# Mutating a minibinder against GemA

The target is GemA, a bacterial protein, and the sequence used here may represent just one domain of it.

Target sequence: MTPSNSALARIHIAKKELALTDEAYRDILHHYFQVDSAKELNERQARDLINLFKAKGWQPRFDGQKQQRKTDGQYLEIKPGPAAKQQRKVLALWHALGYDINKIHARVKKQFGVDRFEWLEDSKALHILITDLEHRLKTQGTQKK

The site is a mostly helical surface that mixes hydrophobic side chains with charged ones, many of them positive. A three-helix minibinder of 63 residues is modelled against it.

Starting binder sequence: SRDDDELMRRFLAFLDANSSDASFRRQRRILRRRLDRSTSRRERFLLRIFIEILDELMAWRAQ

Backbone model:
């Protein structure tokens, strides 16, 4: 029994949004399902493939309530303290720019040598981030294509 | 964005409700006209994907 048209569409969209190469996609089909094409999957296998893509980080945006909750639920916990106001400001700017929250750690590691954003409590470093992100947000608004 | 989410949701709902080649051809024409008028990079990306999906489904059923 072939998968529903909606299931095949979801698989195709996930492949494109994850930017999988045809080779990587084919490898997934071969390793997990022993097929050459999504058309050869049954309904159960198509569901399993969708869940595998979700486990690999695919966030289907067409369930707007779920995607919004997941994005909001990925915000870092900020402890009370003297740096908290600046840290929350950085996170708010990061979100306003549309950046992936998980990439903030790489940014602060590269620029300040701190492995996790929530460990960056230096007021001067946080001010540098705030100033840069405010500038990017200002120019992003004027760079509309 | 919410517009992109709605576009996706409506396309998937269309596929759940329709299975004939005639409905797919009609939907393809609608999507293509929207693609021709669209200036949003994201919307164009999604519309191209939807058209590819309809073409694949029609080709598959012709077998």
């Amino acid at each position: 029994m072939t998968p529903s048209n909606s299931a095949l569409a979801r698989i195709h969209i996930a492949k494109k949004e994850l930017a999988l190469t045809d080779e990587a996609y084919r490898d997934i089909l071969h390793h997990y399902f022993q097929v050459d094409s999504a058309k050869e999957l049954n309904e159960r296998q198509a569901r399993d493939l969708i869940n595998l893509f979700k486990a690999k980080g695919w966030q289907p945006r067409f369930d707007g309530q779920k995607q919004q909750r997941k994005t909001d639920g990925q915000y870092l916990e900020i402890k009370p303290g003297p740096a908290a106001k600046q840290q929350r400001k950085v996170l708010a700017l990061w979100h306003a720019l549309g950046y992936d929250i998980n990439k903030i750690h790489a940014r602060v590691k590269k620029q300040f040598g701190v492995d996790r954003f929530e460990w960056l409590e230096d007021s001067k470093a946080l001010h540098i981030l705030i100033t840069d992100l405010e500038h990017r947000l200002k120019t992003q608004g004027t760079q509309k294509k | 964005s919410r517009d992109d989410d709605e576009l996706m949701r409506r396309f998937l709902a269309f596929l759940d409700a329709n299975s004939s080649d005639a409905s797919f051809r009609r939907q393809r024409r609608i999507l293509r006209r929207r693609l021709d008028r669209s200036t949003s990079r994201r919307e164009r990306f999604l519309l191209r994907i939807f058209i590819e999906i309809l073409d694949e489904l029609m080709a598959w059923r012709a077998q």

In the starting design, the binder's first helix gathers D5, M8, R9 and L12 around target F62. Its third helix lays I53 against target A9, H12 and I13, while binder E52 and E56 form salt bridges with target K16 and K39, respectively.

Nothing here is measured: both the structures and the effects on binding are computed predictions. Each mutant is made from the current lead, meaning the best design so far.

1. R42S against the starting design is a predicted tie in binding. Neither arginine nor serine at this third-helix position keeps a steady contact with GemA, which may explain the indifference. Binder R9 loses its hydrogen bond to the backbone of target F62 at no apparent cost. The starting design remains the current lead.

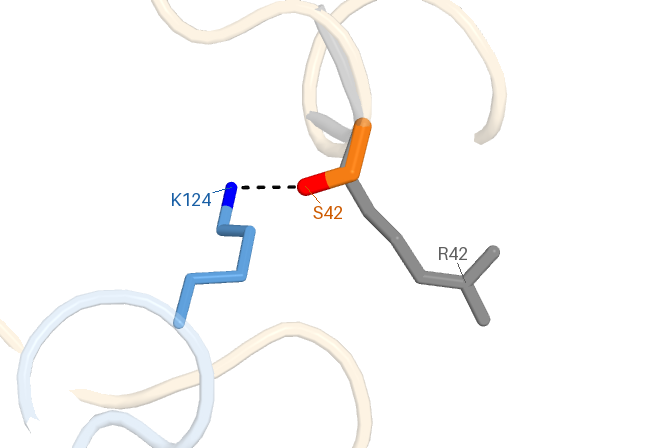
R42S near target K124, with the old binder laid onto the new pose, the old side chain in gray, the new one in orange and the target in blue. The close-ups each come from a single predicted structure, whose polar contacts are dashed; the text counts only contacts that most of the models share.

2. R42K+E52R yields a binder predicted to grip GemA less firmly than the current lead, and it is dropped. The mutant cannot be placed reliably, so its contacts are unknown. Binder E52 hydrogen-bonds to target H12 and pairs with target K16, and an arginine would bring positive charge up to that lysine. This is the likelier cause, though the two mutations are not separated.

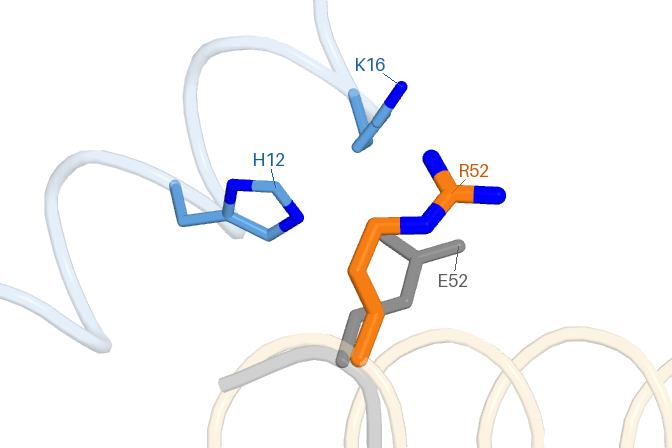
E52R with target H12 and K16.

3. The sequence containing F24Y+I53K is expected to bind more loosely and is set aside. In the current lead, second-helix F24 only grazes target N5, whereas I53 nestles against target A9, H12 and I13. Burying a charged lysine there is plausibly costly, but the mutant's placement is uncertain and the tyrosine could also contribute.

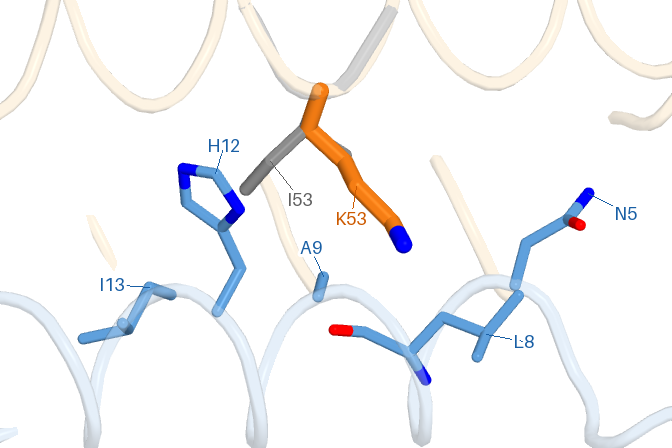
I53K laid onto the earlier pose, with target N5, L8, A9, H12 and I13.

4. M8W versus the current lead gives the predicted advantage to the lead. The flexible methionine on the first helix fits against target I13 and F62, while the mutant finds no convincing position on GemA. A rigid tryptophan may be too bulky for that space.

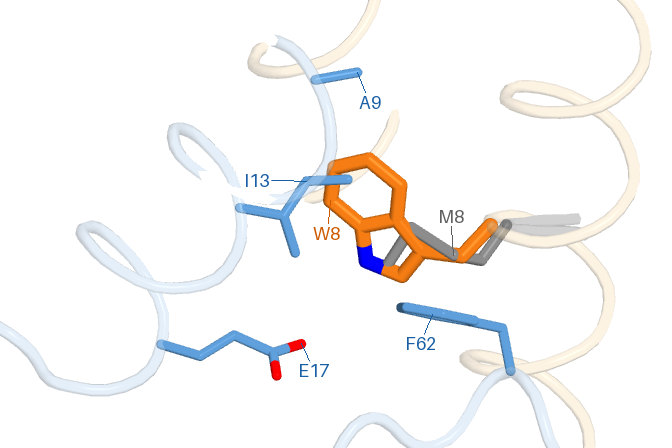
M8W laid onto the earlier pose, with target A9, I13, E17 and F62.

5. D5E gives a binder modelled to hold on about as firmly, so the current lead stays. The longer acid still rests against target R61 but leaves F62. Elsewhere, binder E56 gains a hydrogen bond to target H12, and binder R9 loses its bond to the target backbone. These small shifts may offset each other.

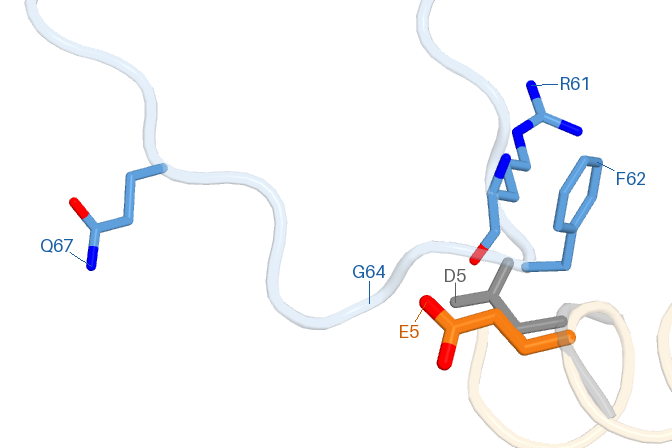
D5E with target R61, F62, G64 and Q67.

6. The M8I sequence is predicted to bind more tightly and becomes the current lead. Isoleucine keeps the contact with target F62 and gives up the one with I13, so contacts alone do not explain the gain. Perhaps a shorter, less flexible hydrophobic side chain settles more easily beside the aromatic ring.

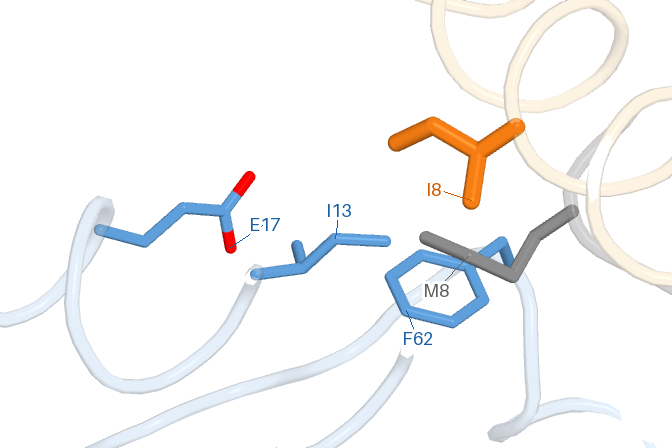
M8I with target I13, E17 and F62.

7. Between F24V and the current lead, computed binding favors the lead. The mutant has no dependable docking position, which is hard to explain from binder F24's faint touch on target N5. The phenylalanine may support the binder's own fold, and valine is also a poorer helix former.

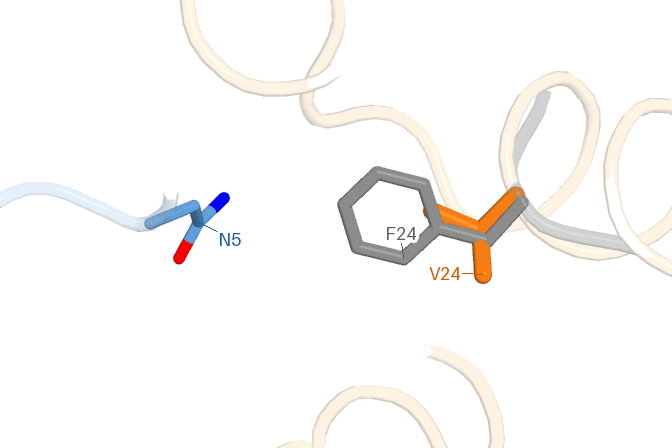
F24V laid onto the earlier pose, with target N5.

8. E56M yields a binder predicted to grip far more firmly, and it joins M8I in the current lead. Before this mutation, third-helix E56 only brushes target H12. Methionine packs against that histidine, the binder shifts, and its I53 gains contact with target I13. Despite the nearby positive charges, this spot seems to prefer a nonpolar chain, which can cover the ring without the cost of stripping water from an acid.

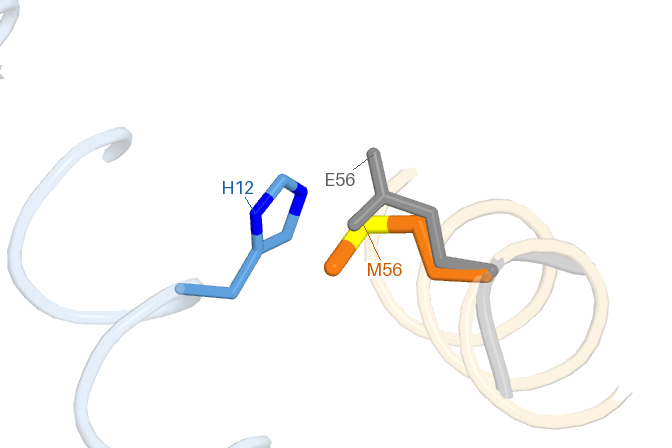
E56M with target H12, the old binder laid onto the new pose.

9. The sequence containing D3W+I8Y is expected to bind far more loosely and is discarded. Binder position 3 has no lasting target contact with either side chain. The tyrosine reaches target I13 and R61 as well as F62, and the binder moves: its D4 gains a salt bridge with target R61, while its F45 leaves target K16. Crowding at position 8 would fit the M8W result, although D3W cannot be excluded.

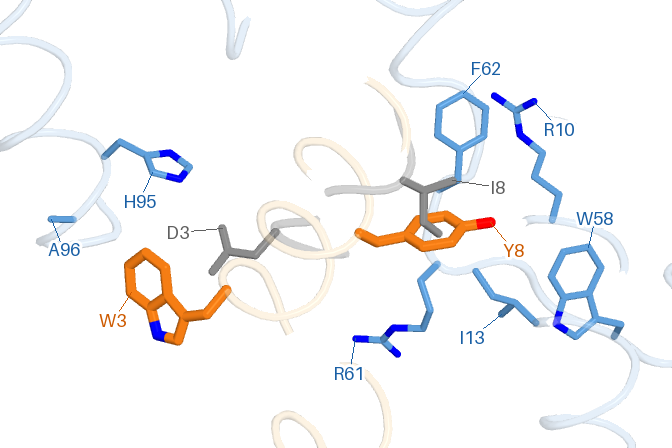
D3W+I8Y with target R10, I13, W58, R61, F62, H95 and A96.

10. W60F against the current lead is a computed tie, so tryptophan stays. Both rings, near the end of the third helix, lie against target L8 and K39. The smaller one appears sufficient, even though the binder shifts and its M56 loses contact with target H12.

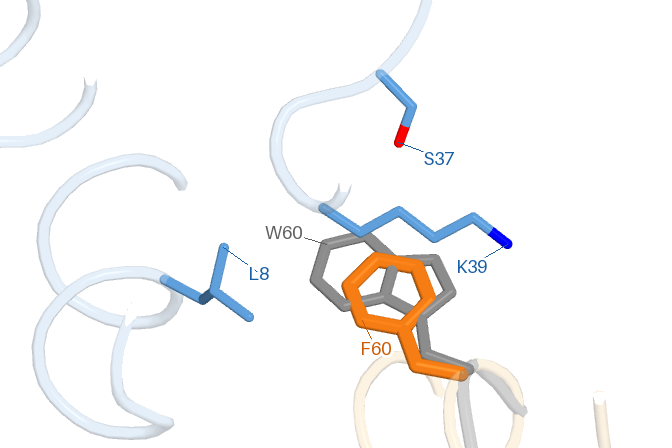
W60F with target L8, S37 and K39, the old binder laid onto the new pose.

11. L46F produces a binder with much the same predicted grip, and it is not kept. Leucine on the third helix hardly reaches target E17, whereas phenylalanine lies against it. A nonpolar ring offers little to a carboxylate, which may be why the closer contact brings no clear benefit.

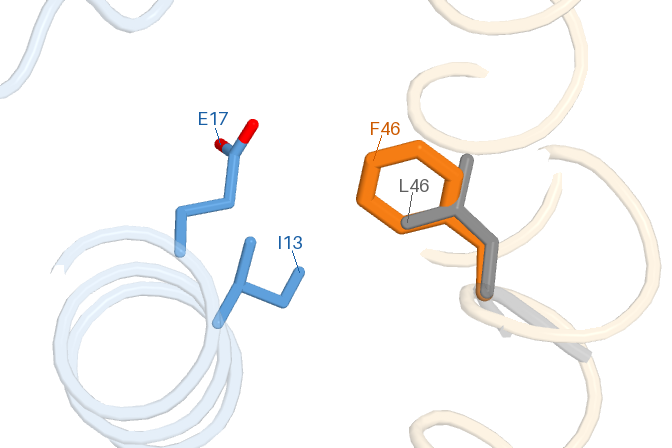
L46F with target I13 and E17.

12. With I8A, modelled tightness is essentially unchanged, and the current lead keeps isoleucine. Alanine still touches target F62, and binder F50 now meets target I13. A small side chain seems acceptable here, possibly because neighboring packing compensates.

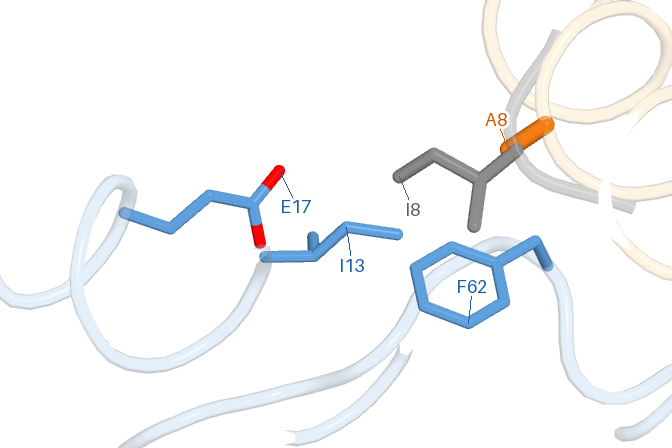
I8A with target I13, E17 and F62.

13. E6D and the current lead come out level in predicted binding, so E6 stays. Neither acid at this first-helix position engages GemA consistently, and the charge is preserved, so the target probably sees little difference.

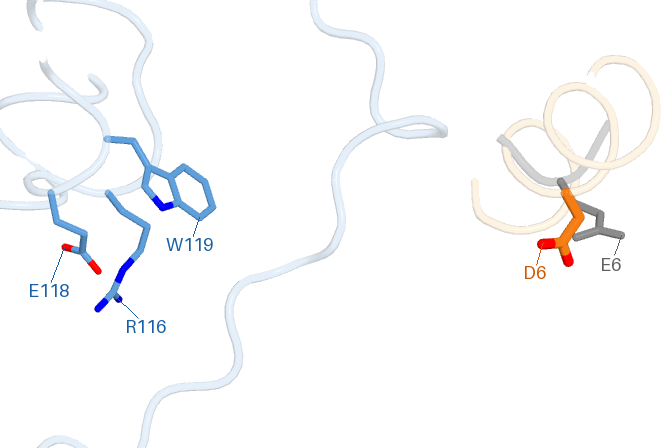
E6D with target R116, E118 and W119.

14. I8M yields a binder expected to hold GemA less firmly, so isoleucine is retained. Both residues touch target F62, leaving the difference unexplained by contacts. Still, this reversal shows that the predicted preference for isoleucine over methionine persists with M56 in the binder.

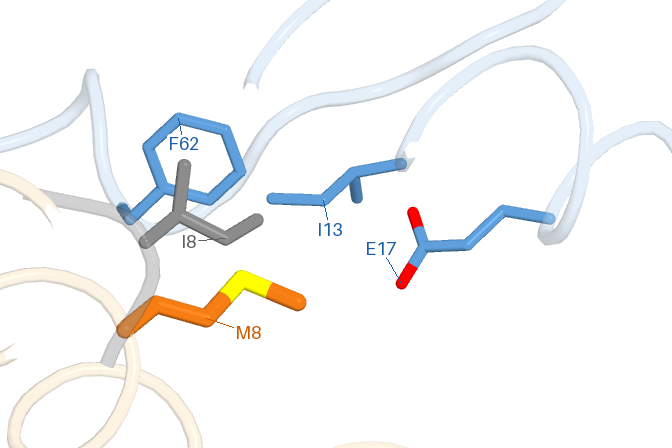
I8M with target I13, E17 and F62.

15. The D3Y sequence is predicted to bind about as tightly and is not carried forward. The binder shifts, but position 3, at the start of its first helix, still makes no stable target contact. Tolerance of a ring here suggests that I8Y is the larger problem in D3W+I8Y.

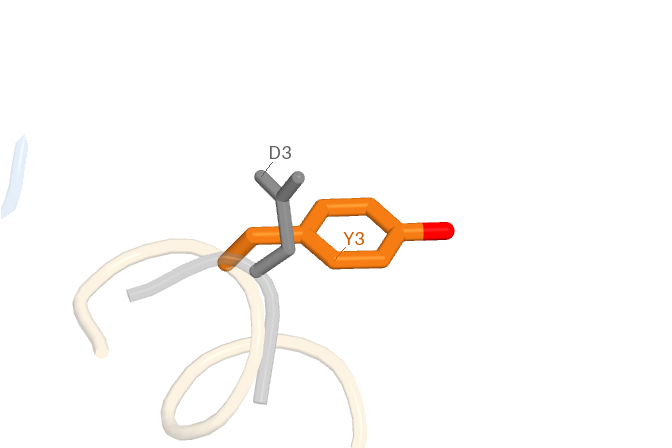
D3Y with the old binder laid onto the new pose and no target residue close enough to draw.

16. N18S+L46Y versus the current lead gives the predicted advantage to the mutant, which takes over. The tyrosine packs against target E17 and hydrogen-bonds to it. In a binder loop, S18 skims target N5, as asparagine does, and also target L137. The binder shifts so that its first helix gains contacts: E6 hydrogen-bonds to target H95, A13 rests on that histidine, and binder R10 meets target G98. Given the L46F tie, the tyrosine hydroxyl is an appealing explanation, but neither mutation is tested alone.

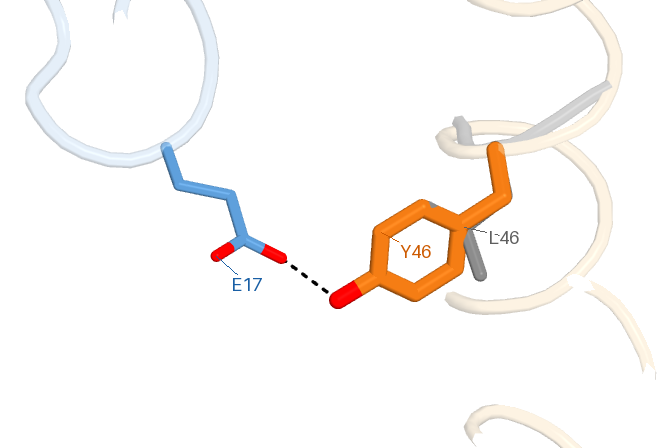
L46Y with target E17, the old binder laid onto the new pose.

The best design overall is M8I+N18S+L46Y+E56M. It is predicted to bind far better than the starting design, and its interface is modelled with confidence.

Final binder sequence: SRDDDELIRRFLAFLDASSSDASFRRQRRILRRRLDRSTSRRERFYLRIFIEILDMLMAWRAQ

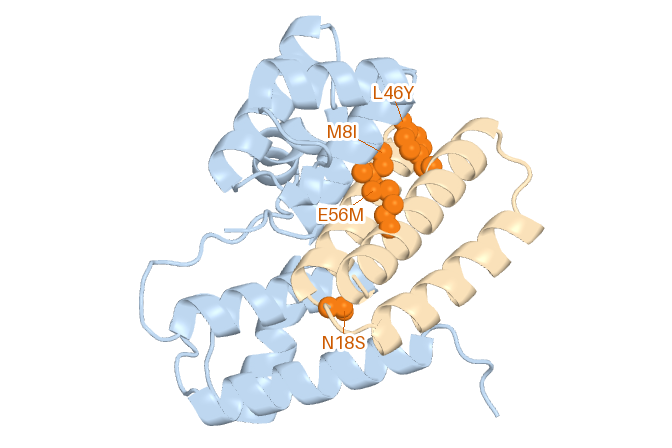
The final complex, with GemA in pale blue, the binder in pale orange and the side chains of M8I+N18S+L46Y+E56M as orange spheres.

So what does GemA want from a binder? The predictions favor one helix wrapped around target F62 and another running along target H12, I13, K16 and E17. On the binder's first helix, position 8 does best with a compact nonpolar residue, isoleucine or alanine. On its third, the largest predicted gain comes from replacing the acid at 56 with methionine. That helix also keeps a hydrophobic I53, an acidic E52 facing target K16, and an aromatic ring at 60, where tryptophan and phenylalanine both serve. Tyrosine at 46, donating a hydrogen bond to target E17, is favored together with serine at 18.

The predictions argue against long or bulky side chains at binder position 8 and against trading binder F24 for valine. More tentatively, since the evidence comes from double mutants, they also discourage positive charge at binder positions 52 and 53.